# Fitting a minibinder to an archaeal HTH-type transcriptional regulator

The target is an HTH-type transcriptional regulator from an archaeon.

Target sequence: MKMESIESEFTKFCITSGKGYGLDSLSSKLFSIIYLESSEIALDQLAKITGYSLASVSNKMRLLESFGMVQRIKKPGSKKVFYYMEKDVIKLTKMHFEKIIQAEIEPAKQMMPELITKFKTKKLNKKDKTKLGIIKNYYKQMLGVEEIMIDMIQKLDKLK

Starting binder sequence: MKFSKEFKIFLKIFFIMMALSTLFKKFFKGKNSSNFKNDKEFKKELKKLLKKFDEALEELKELKKN

Structure prediction before any mutation:
């Protein structure tokens, strides 16, 4: 008879759930391991536990960090890389979307209105008129995406 | 650790948000560049994921009623 650990059961659940939303197995496995850790965990320990190469795990962890899902912890006097994950899933999800807004949307909001205004009154050839239209549509869609993210964050806030 | 029904719904919400983030990142990176034809595919996937998010929120609200 094969005994199942809490970690194994949780990892299996995360992989199955993540697959249904297009998440790869390594990302789901890393999530399951880090979430169950009470303290930060070293990158090399994650590679050991998962059985994946250090390079593969490092790449995935940098991706997760870029989305605000994990926090890189620097320890004085150590060159080792550590990671920690917020355990409140609602808070973690909000941090994730807030990171995307700050990294992708806010910079564009500072730049694109000036660009559009600069060319709005100019005499444009047909090609440039089409390009300006594409830029304006992208900006409109980006603002719609931001509104959706903010609405979702507000809905999550009401649950707590 | 206990895997309550409420916790499973929270993880569903998290994974839906992950899928949305992947979709938005493709939009921001320009790989799915915003031309008139690509807007339809983006909107279709977005509507699908938003529906799943709202359904998961309703499931959670139903659990908290009792």
């Amino acid at each position: 008879m094969k005994m199942e650990s809490i970690e194994s059961e949780f990892t299996k659940f995360c992989i199955t759930s993540g697959k249904g939303y297009g998440l790869d197995s390594l990302s789901s496995k890393l999530f399951s391991i880090i979430y169950l850790e009470s303290s930060e965990i070293a990158l090399d320990q994650l590679a050991k536990i998962t059985g994946y190469s250090l390079a593969s795990v490092s790449n995935k962890m940098r991706l997760l960090e870029s989305f605000g899902m994990v926090q890189r912890i620097k320890k004085p006097g150590s060159k080792k890389v550590f990671y920690y994950m917020e355990k409140d899933v609602i808070k973690l999800t909000k941090m994730h979307f807030e990171k995307i807004i700050q990294a992708e949307i806010e910079p564009a909001k500072q730049m694109m209105p000036e660009l559009i205004t600069k060319f709005k009154t100019k005499k444009l050839n047909k090609k440039d008129k089409t390009k300006l239209g594409i830029i304006k549509n992208y900006y409109k869609q980006m603002l719609g995406v931001e509104e959706i993210m903010i609405d979702m964050i507000q809905k999550l806030d009401k649950l707590k | 650790m206990k895997f309550s029904k409420e916790f499973k719904i929270f993880l569903k919400i998290f994974f839906i948000m992950m899928a949305l983030s992947t979709l938005f990142k493709k939009f921001f990176k320009g790989k799915n560049s915003s031309n008139f034809k690509n807007d339809k595919e983006f909107k279709k996937e977005l509507k699908k994921l938003l529906k799943k998010f709202d359904e998961a929120l309703e499931e959670l609200k139903e659990l908290k009623k009792n």

All structures and outcomes here are computed rather than measured, with each effect inferred by comparing predicted interfaces.

## The binding faces of the two helices

What happens when S21D and L57D put an aspartate into each binder helix? The pair is predicted to be strongly deleterious, so the starting sequence remains the working design. Binder Ser21 originally touches target Phe67 and hydrogen-bonds to target His96, while binder Leu57 rests against target Lys155. The mutant cannot be placed reliably. Burying a charge is costly, which may explain the result, but either mutation could be responsible.

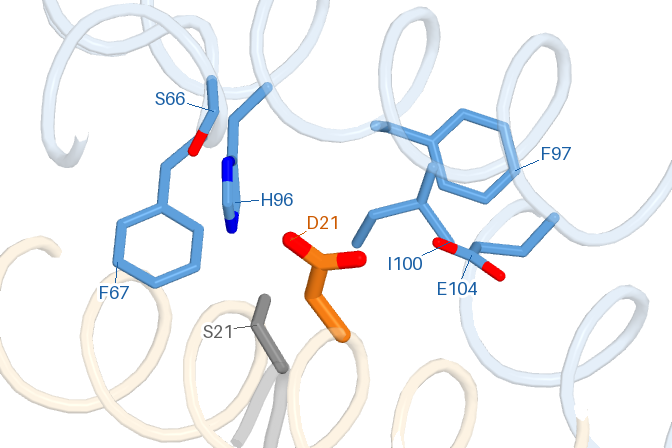
S21D near target Phe67, His96 and Phe97, with the old side chain gray, the new one orange and target residues blue. Only one of the repeated predictions is pictured each time, with dashes for its possible hydrogen bonds; only those that persist from model to model count as bonds in the text.

How do I13V and F24H, both in the first helix, fare? The design ranks worse and is set aside. Binder Ile13 only grazes target Leu156, whereas binder Phe24 lies against target Val145 and Met149. The mutant's placement is uncertain, but a polar histidine plausibly suits those greasy partners less well than phenylalanine does.

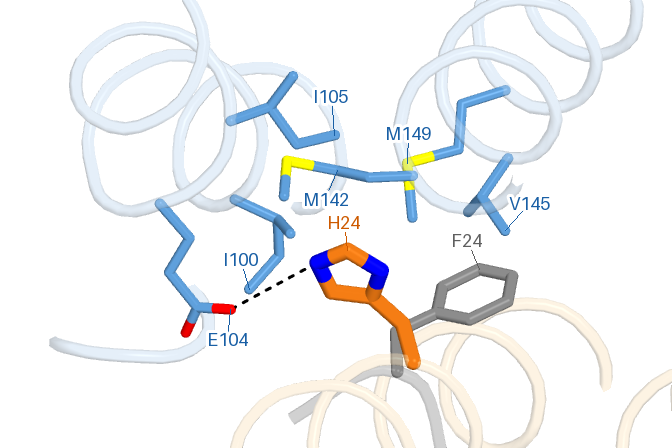
F24H beside target Ile100, Val145 and Met149.

What if L11V, K12A, F28S and K64V shorten several side chains at once? Predicted affinity falls sharply, and none is kept. In the working design, binder Leu11 meets target Phe10, Phe13 and Phe31, and binder Phe28 meets target Glu104, Ile105 and Met142. Binder Lys12 skims target Tyr21, and binder Lys64 hydrogen-bonds to the backbone of target Leu159. Lost hydrophobic bulk is a reasonable suspect, though no dependable mutant complex emerges to support it.

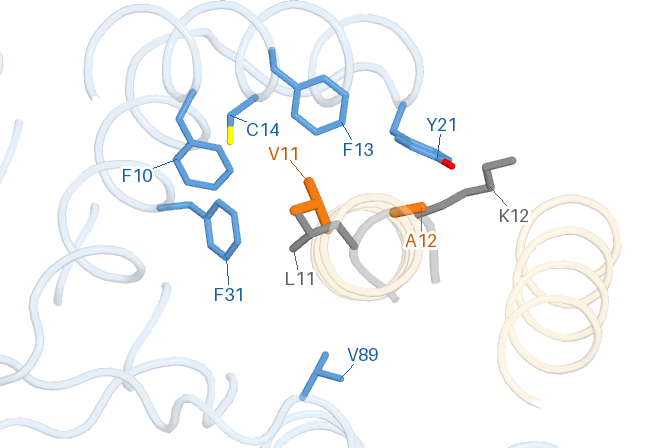
L11V and K12A with target Phe10, Phe13, Tyr21 and Phe31.

What comes of F3Q in the opening loop and M17Y in the first helix? The pair underperforms badly in silico and is dropped. Binder Phe3 normally leans on target Phe10, and binder Met17 on target Thr93 and Phe97. Glutamine removes an aromatic ring, while tyrosine may be too bulky to replace a flexible methionine. Without a trustworthy arrangement for the mutant, both explanations remain guesses.

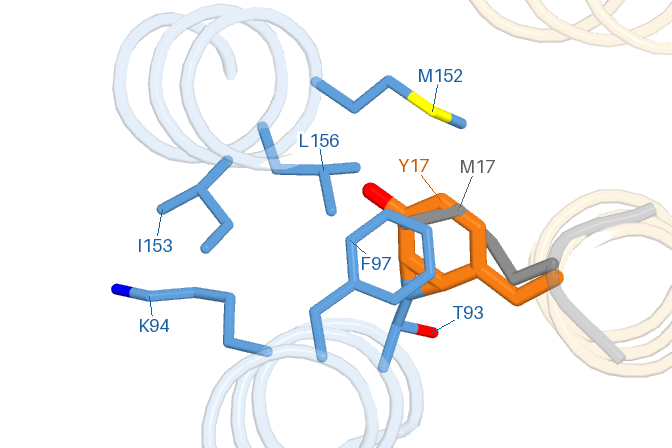
M17Y near target Thr93, Phe97 and Met152.

## Around binder positions 24 and 28

How does the interface respond to F24I together with D54Y in the second helix? The combination is predicted to be neutral, and the working design stays. Binder Ile24 retains target Val145 and Met149 and also reaches Ile100, suggesting that a nonpolar side chain can serve here without a ring. Binder Tyr54 gives up the salt bridge to target Lys155, but lies against that lysine and hydrogen-bonds to target Asp151, perhaps compensating.

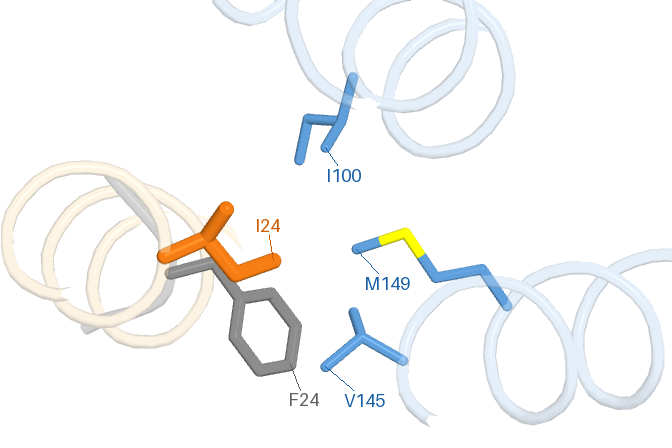
F24I among target Ile100, Val145 and Met149.

What do M18P and F28W do within the first helix? Predicted affinity falls, and both are discarded. Binder Met18 had touched target Leu23 and Met69, but the mutant has no well-defined position on the target. Proline lacks the backbone hydrogen that helps hold a helix together, and tryptophan might crowd target Ile105 and Met142. This trial cannot separate those possibilities.

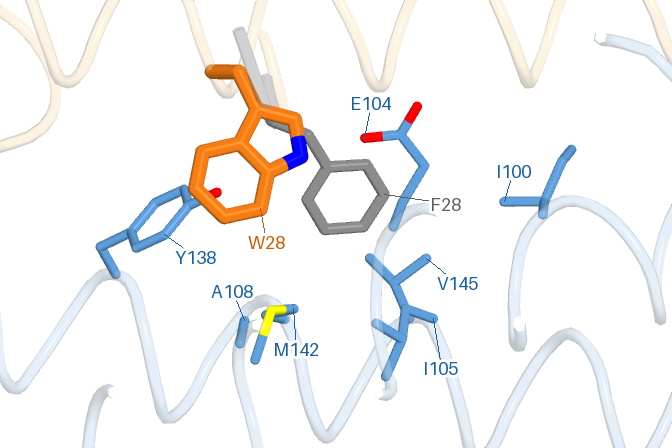
F28W near target Glu104, Ile105, Tyr138 and Met142.

Suppose F3W enlarges one ring while F28A removes another: what follows? The design ranks worse and is not retained. Binder Trp3 loses the contact with target Phe10 and merely brushes Ile6. Binder Ala28 touches target Tyr138 but no longer reaches Glu104, Ile105 or Met142. Both positions surrender their former partners, so either could account for the decline.

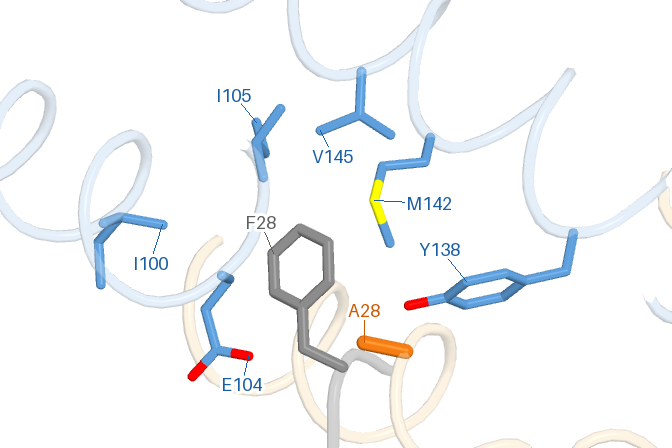
F28A with target Glu104, Ile105, Tyr138 and Met142.

## Along the first helix

What is the effect of the neighboring mutations I16A and M17L? They are predicted to be deleterious, leaving the working design unchanged. Binder Ala16 still touches target Tyr21, and binder Leu17 still meets target Thr93 and Phe97. The distant hydrogen bond from binder Lys64 to target Leu159 disappears, but the local contacts offer no clear explanation.

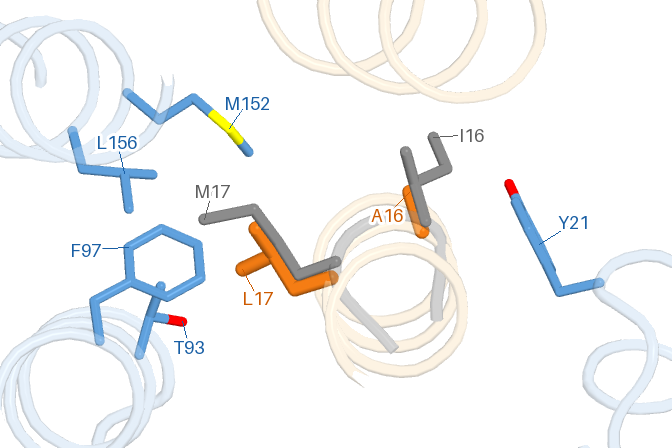
I16A and M17L beside target Tyr21, Thr93 and Phe97.

How about M1S at the binder's tip, with F14Y in the first helix? Predicted affinity rises, and both enter the working design. Binder Met1 scarcely reached target Ile6, and serine makes no lasting contact. Binder Tyr14 preserves the phenylalanine's contacts with target Phe31, Met69 and Leu92 and adds Val89. A fuller fit in this hydrophobic patch may help, although the share due to M1S is unknown.

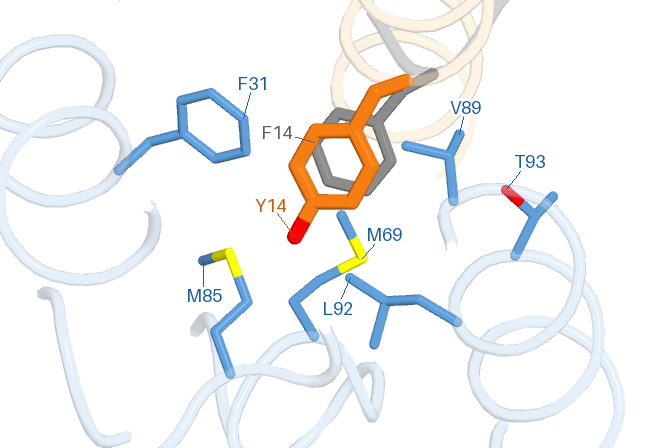
F14Y among target Phe31, Met69, Val89 and Leu92.

What happens when L11I, K12R, M17L and K31M are added along that helix? The result outperforms the working design in silico and replaces it. Binder Ile11 keeps target Phe10, Phe13 and Phe31 and gains Tyr35, while binder Arg12 has less contact with target Tyr21 than lysine had. Binder Leu17 holds target Thr93 and Phe97 but exchanges Met152 for Met69. Binder Met31 stays on target Tyr138 and adds Met112.

Broader nonpolar contact may explain the gain, but no single mutation can claim it. M17L has now appeared in both a losing and a winning combination.

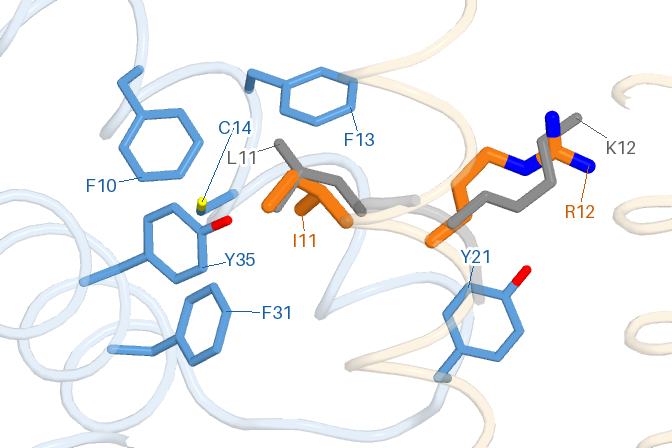
L11I and K12R near target Phe10, Phe13, Tyr21 and Tyr35.

How does this working design take I13R and F24H? It ranks far worse, and neither is kept. Binder Ile13 now sits against target Val89, with binder Phe24 still on target Val145 and Met149. The mutant yields no convincing complex. Both mutations bring polar groups to nonpolar partners, a likely mismatch, though histidine has not been tested alone.

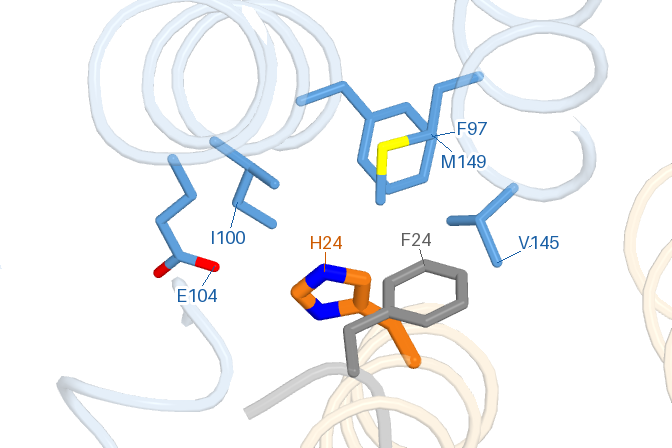
F24H with target Phe97, Val145 and Met149.

What results from K8M, F15T, F36Y and L60I, spread over both helices and their connecting loop? Predicted affinity falls steeply, so the set is dropped. Binder Phe15 spans target Cys14, Ser17, Gly18, Tyr21, Leu23 and Phe31, whereas the small threonine reaches only Tyr21. Binder Met8 keeps target Phe13, binder Tyr36 loses target Tyr138, and binder Ile60 loses target Leu159. Removing the broad ring at position 15 looks the likeliest cause, but it is not isolated.

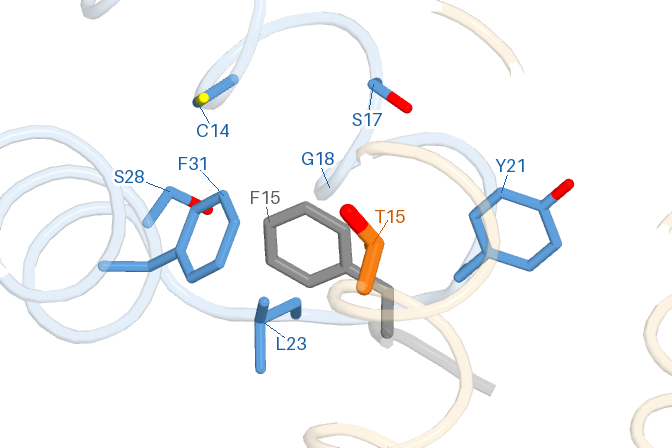
F15T beside target Cys14, Gly18, Tyr21, Leu23 and Phe31.

And if F36Y is paired with I11V instead? The pair is predicted to be neutral and is not adopted. Binder Val11 retains target Phe10 and Phe13 but loses Phe31 and Tyr35, while binder Tyr36 keeps only target Ile134. Some contacts therefore seem dispensable. This also suggests that valine at 11 and tyrosine at 36 were not the main problems in their earlier combinations.

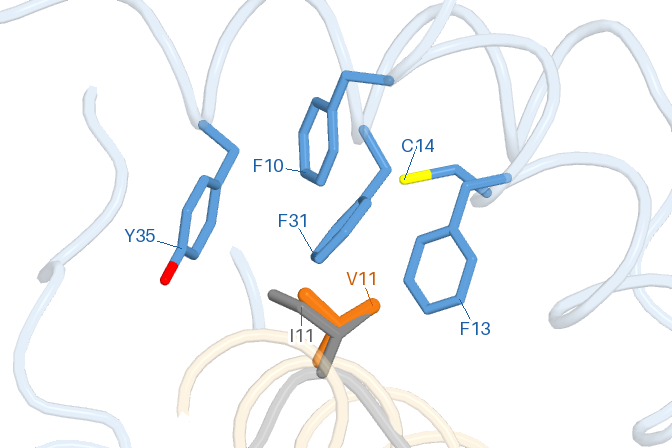
I11V among target Phe10, Phe13, Phe31 and Tyr35.

## The second helix, the loops and their neighbors

What do K43A and F53M do in the second helix? The design underperforms in silico, and both are left behind. Binder Lys43 hardly reaches target Gln141, so alanine gives up little direct contact. Binder Phe53 covers target Met152 and Leu156, while methionine keeps only Met152. A rigid ring may bridge these successive turns of the target helix better than a flexible chain.

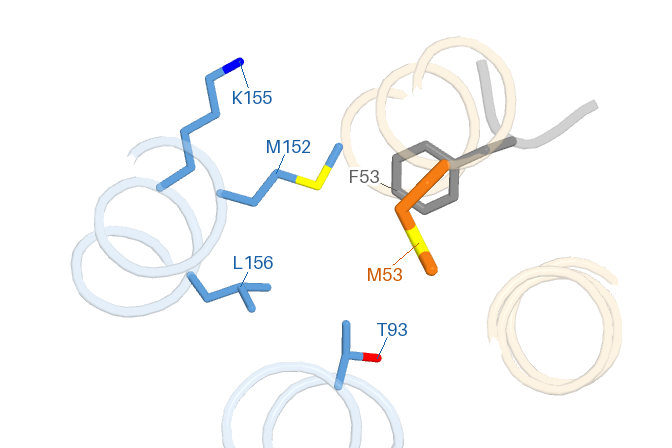
F53M near target Met152, Lys155 and Leu156.

How do F3M, F7Y, Y14F and D54K fare together? They are predicted to be strongly deleterious and are discarded. Binder Met3 lets go of target Ile6, Glu9 and Phe10, although binder Tyr7 maintains target Phe10 and Tyr35. Binder Phe14 lacks the hydroxyl group of Tyr14, which in the working design hydrogen-bonds to the backbone of target Glu86 and Lys87. Binder Lys54 loses the salt bridge to target Lys155 and might repel it. Several losses may add up here.

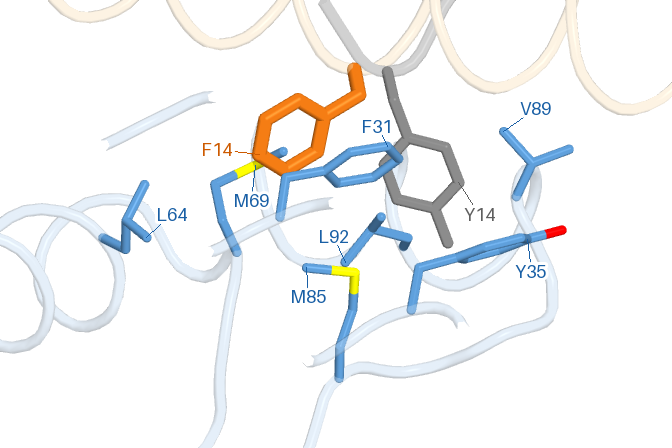
Y14F with target Phe31, Tyr35, Met69 and Met85.

What about I16V in the first helix and K37R in the connecting loop? Predicted affinity is essentially unchanged, and the working design stands. Binder Val16 touches target Tyr21 just as isoleucine does. Binder Lys37 only skirts target Tyr138, and arginine finds no regular partner. Both mutations preserve side-chain character, which probably accounts for their mildness.

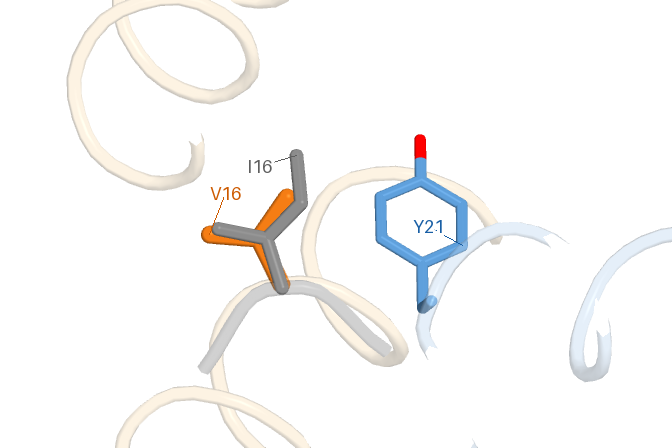
I16V beside target Tyr21.

## The center of the first helix

What follows when Y14V removes a ring and L17M restores a methionine? The design ranks about the same, so neither is carried forward. Binder Val14 keeps target Phe31 and Val89 but loses Tyr35, Leu92 and the backbone hydrogen bonds. Binder Met17 retains leucine's partners and adds target His96, possibly offsetting those losses. The tyrosine's hydrogen bonds thus appear not to be essential, at least in this combination.

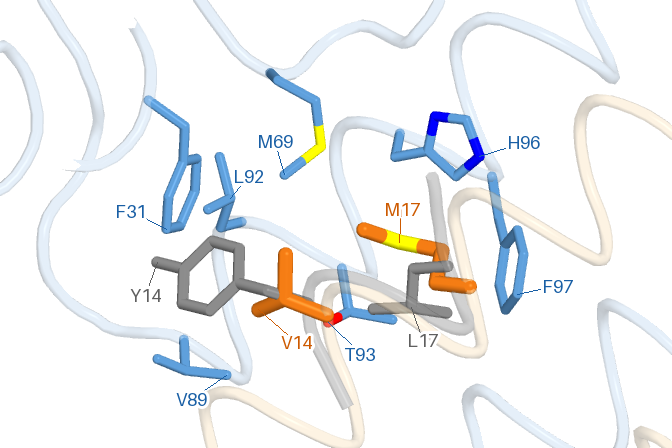
Y14V and L17M near target Phe31, Val89, His96 and Phe97.

How does the binder fare with S21V in this helix and N35K in the connecting loop? The pair is predicted to be beneficial and joins the working design. Binder Val21 gives up serine's contact with target Phe67 and its hydrogen bond to His96, settling against target His96 and Phe97. Binder position 35 has no persistent partner before or after.

Valine's nonpolar branches plausibly suit those target rings. However, binder Ser1 and Lys2 also gain hydrogen bonds to target Glu9, and a contribution from N35K cannot be excluded.

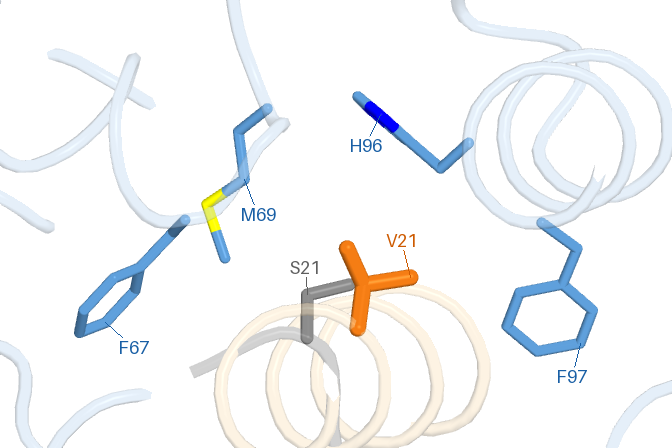
S21V among target Phe67, Met69, His96 and Phe97.

## The interface as a whole

The best design carries M1S, L11I, K12R, F14Y, M17L, S21V, K31M and N35K. It ranks far better than the start, and its interface is predicted with confidence.

Final binder sequence: SKFSKEFKIFIRIYFILMALVTLFKKFFKGMNSSKFKNDKEFKKELKKLLKKFDEALEELKELKKN

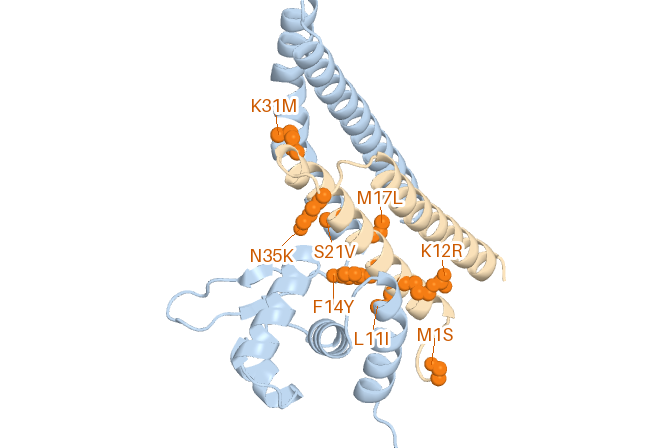
The whole final complex, with the target pale blue, the binder pale orange and side chains that differ from the start as orange spheres.

The predictions favor a long hydrophobic face on the binder's first helix, with support from the opening loop and second helix. Because mutations always came in groups, individual preferences are inferences. The favored binder keeps phenylalanine at position 3 against target Phe10, at 15 across target Gly18, Tyr21 and Phe31, at 28 against target Ile105 and Met142, and at 53 against target Met152 and Leu156.

Between these anchors, the predictions favor binder Ile11, Tyr14, Leu17, Val21, Phe24 and Met31. There is some freedom, since valine at 11, 14 or 16, methionine at 17 and isoleucine at 24 all appear in neutral combinations. Opposite target Lys155, binder position 54 accommodates aspartate or tyrosine, while lysine is suspect.

The predictions argue against charged or strongly polar replacements at binder positions 13, 21, 24 and 57, proline inside the first helix, and shrinking the phenylalanine anchors. They give no encouragement to extra bulk either, whether tryptophan at 3 or 28 or tyrosine at 17.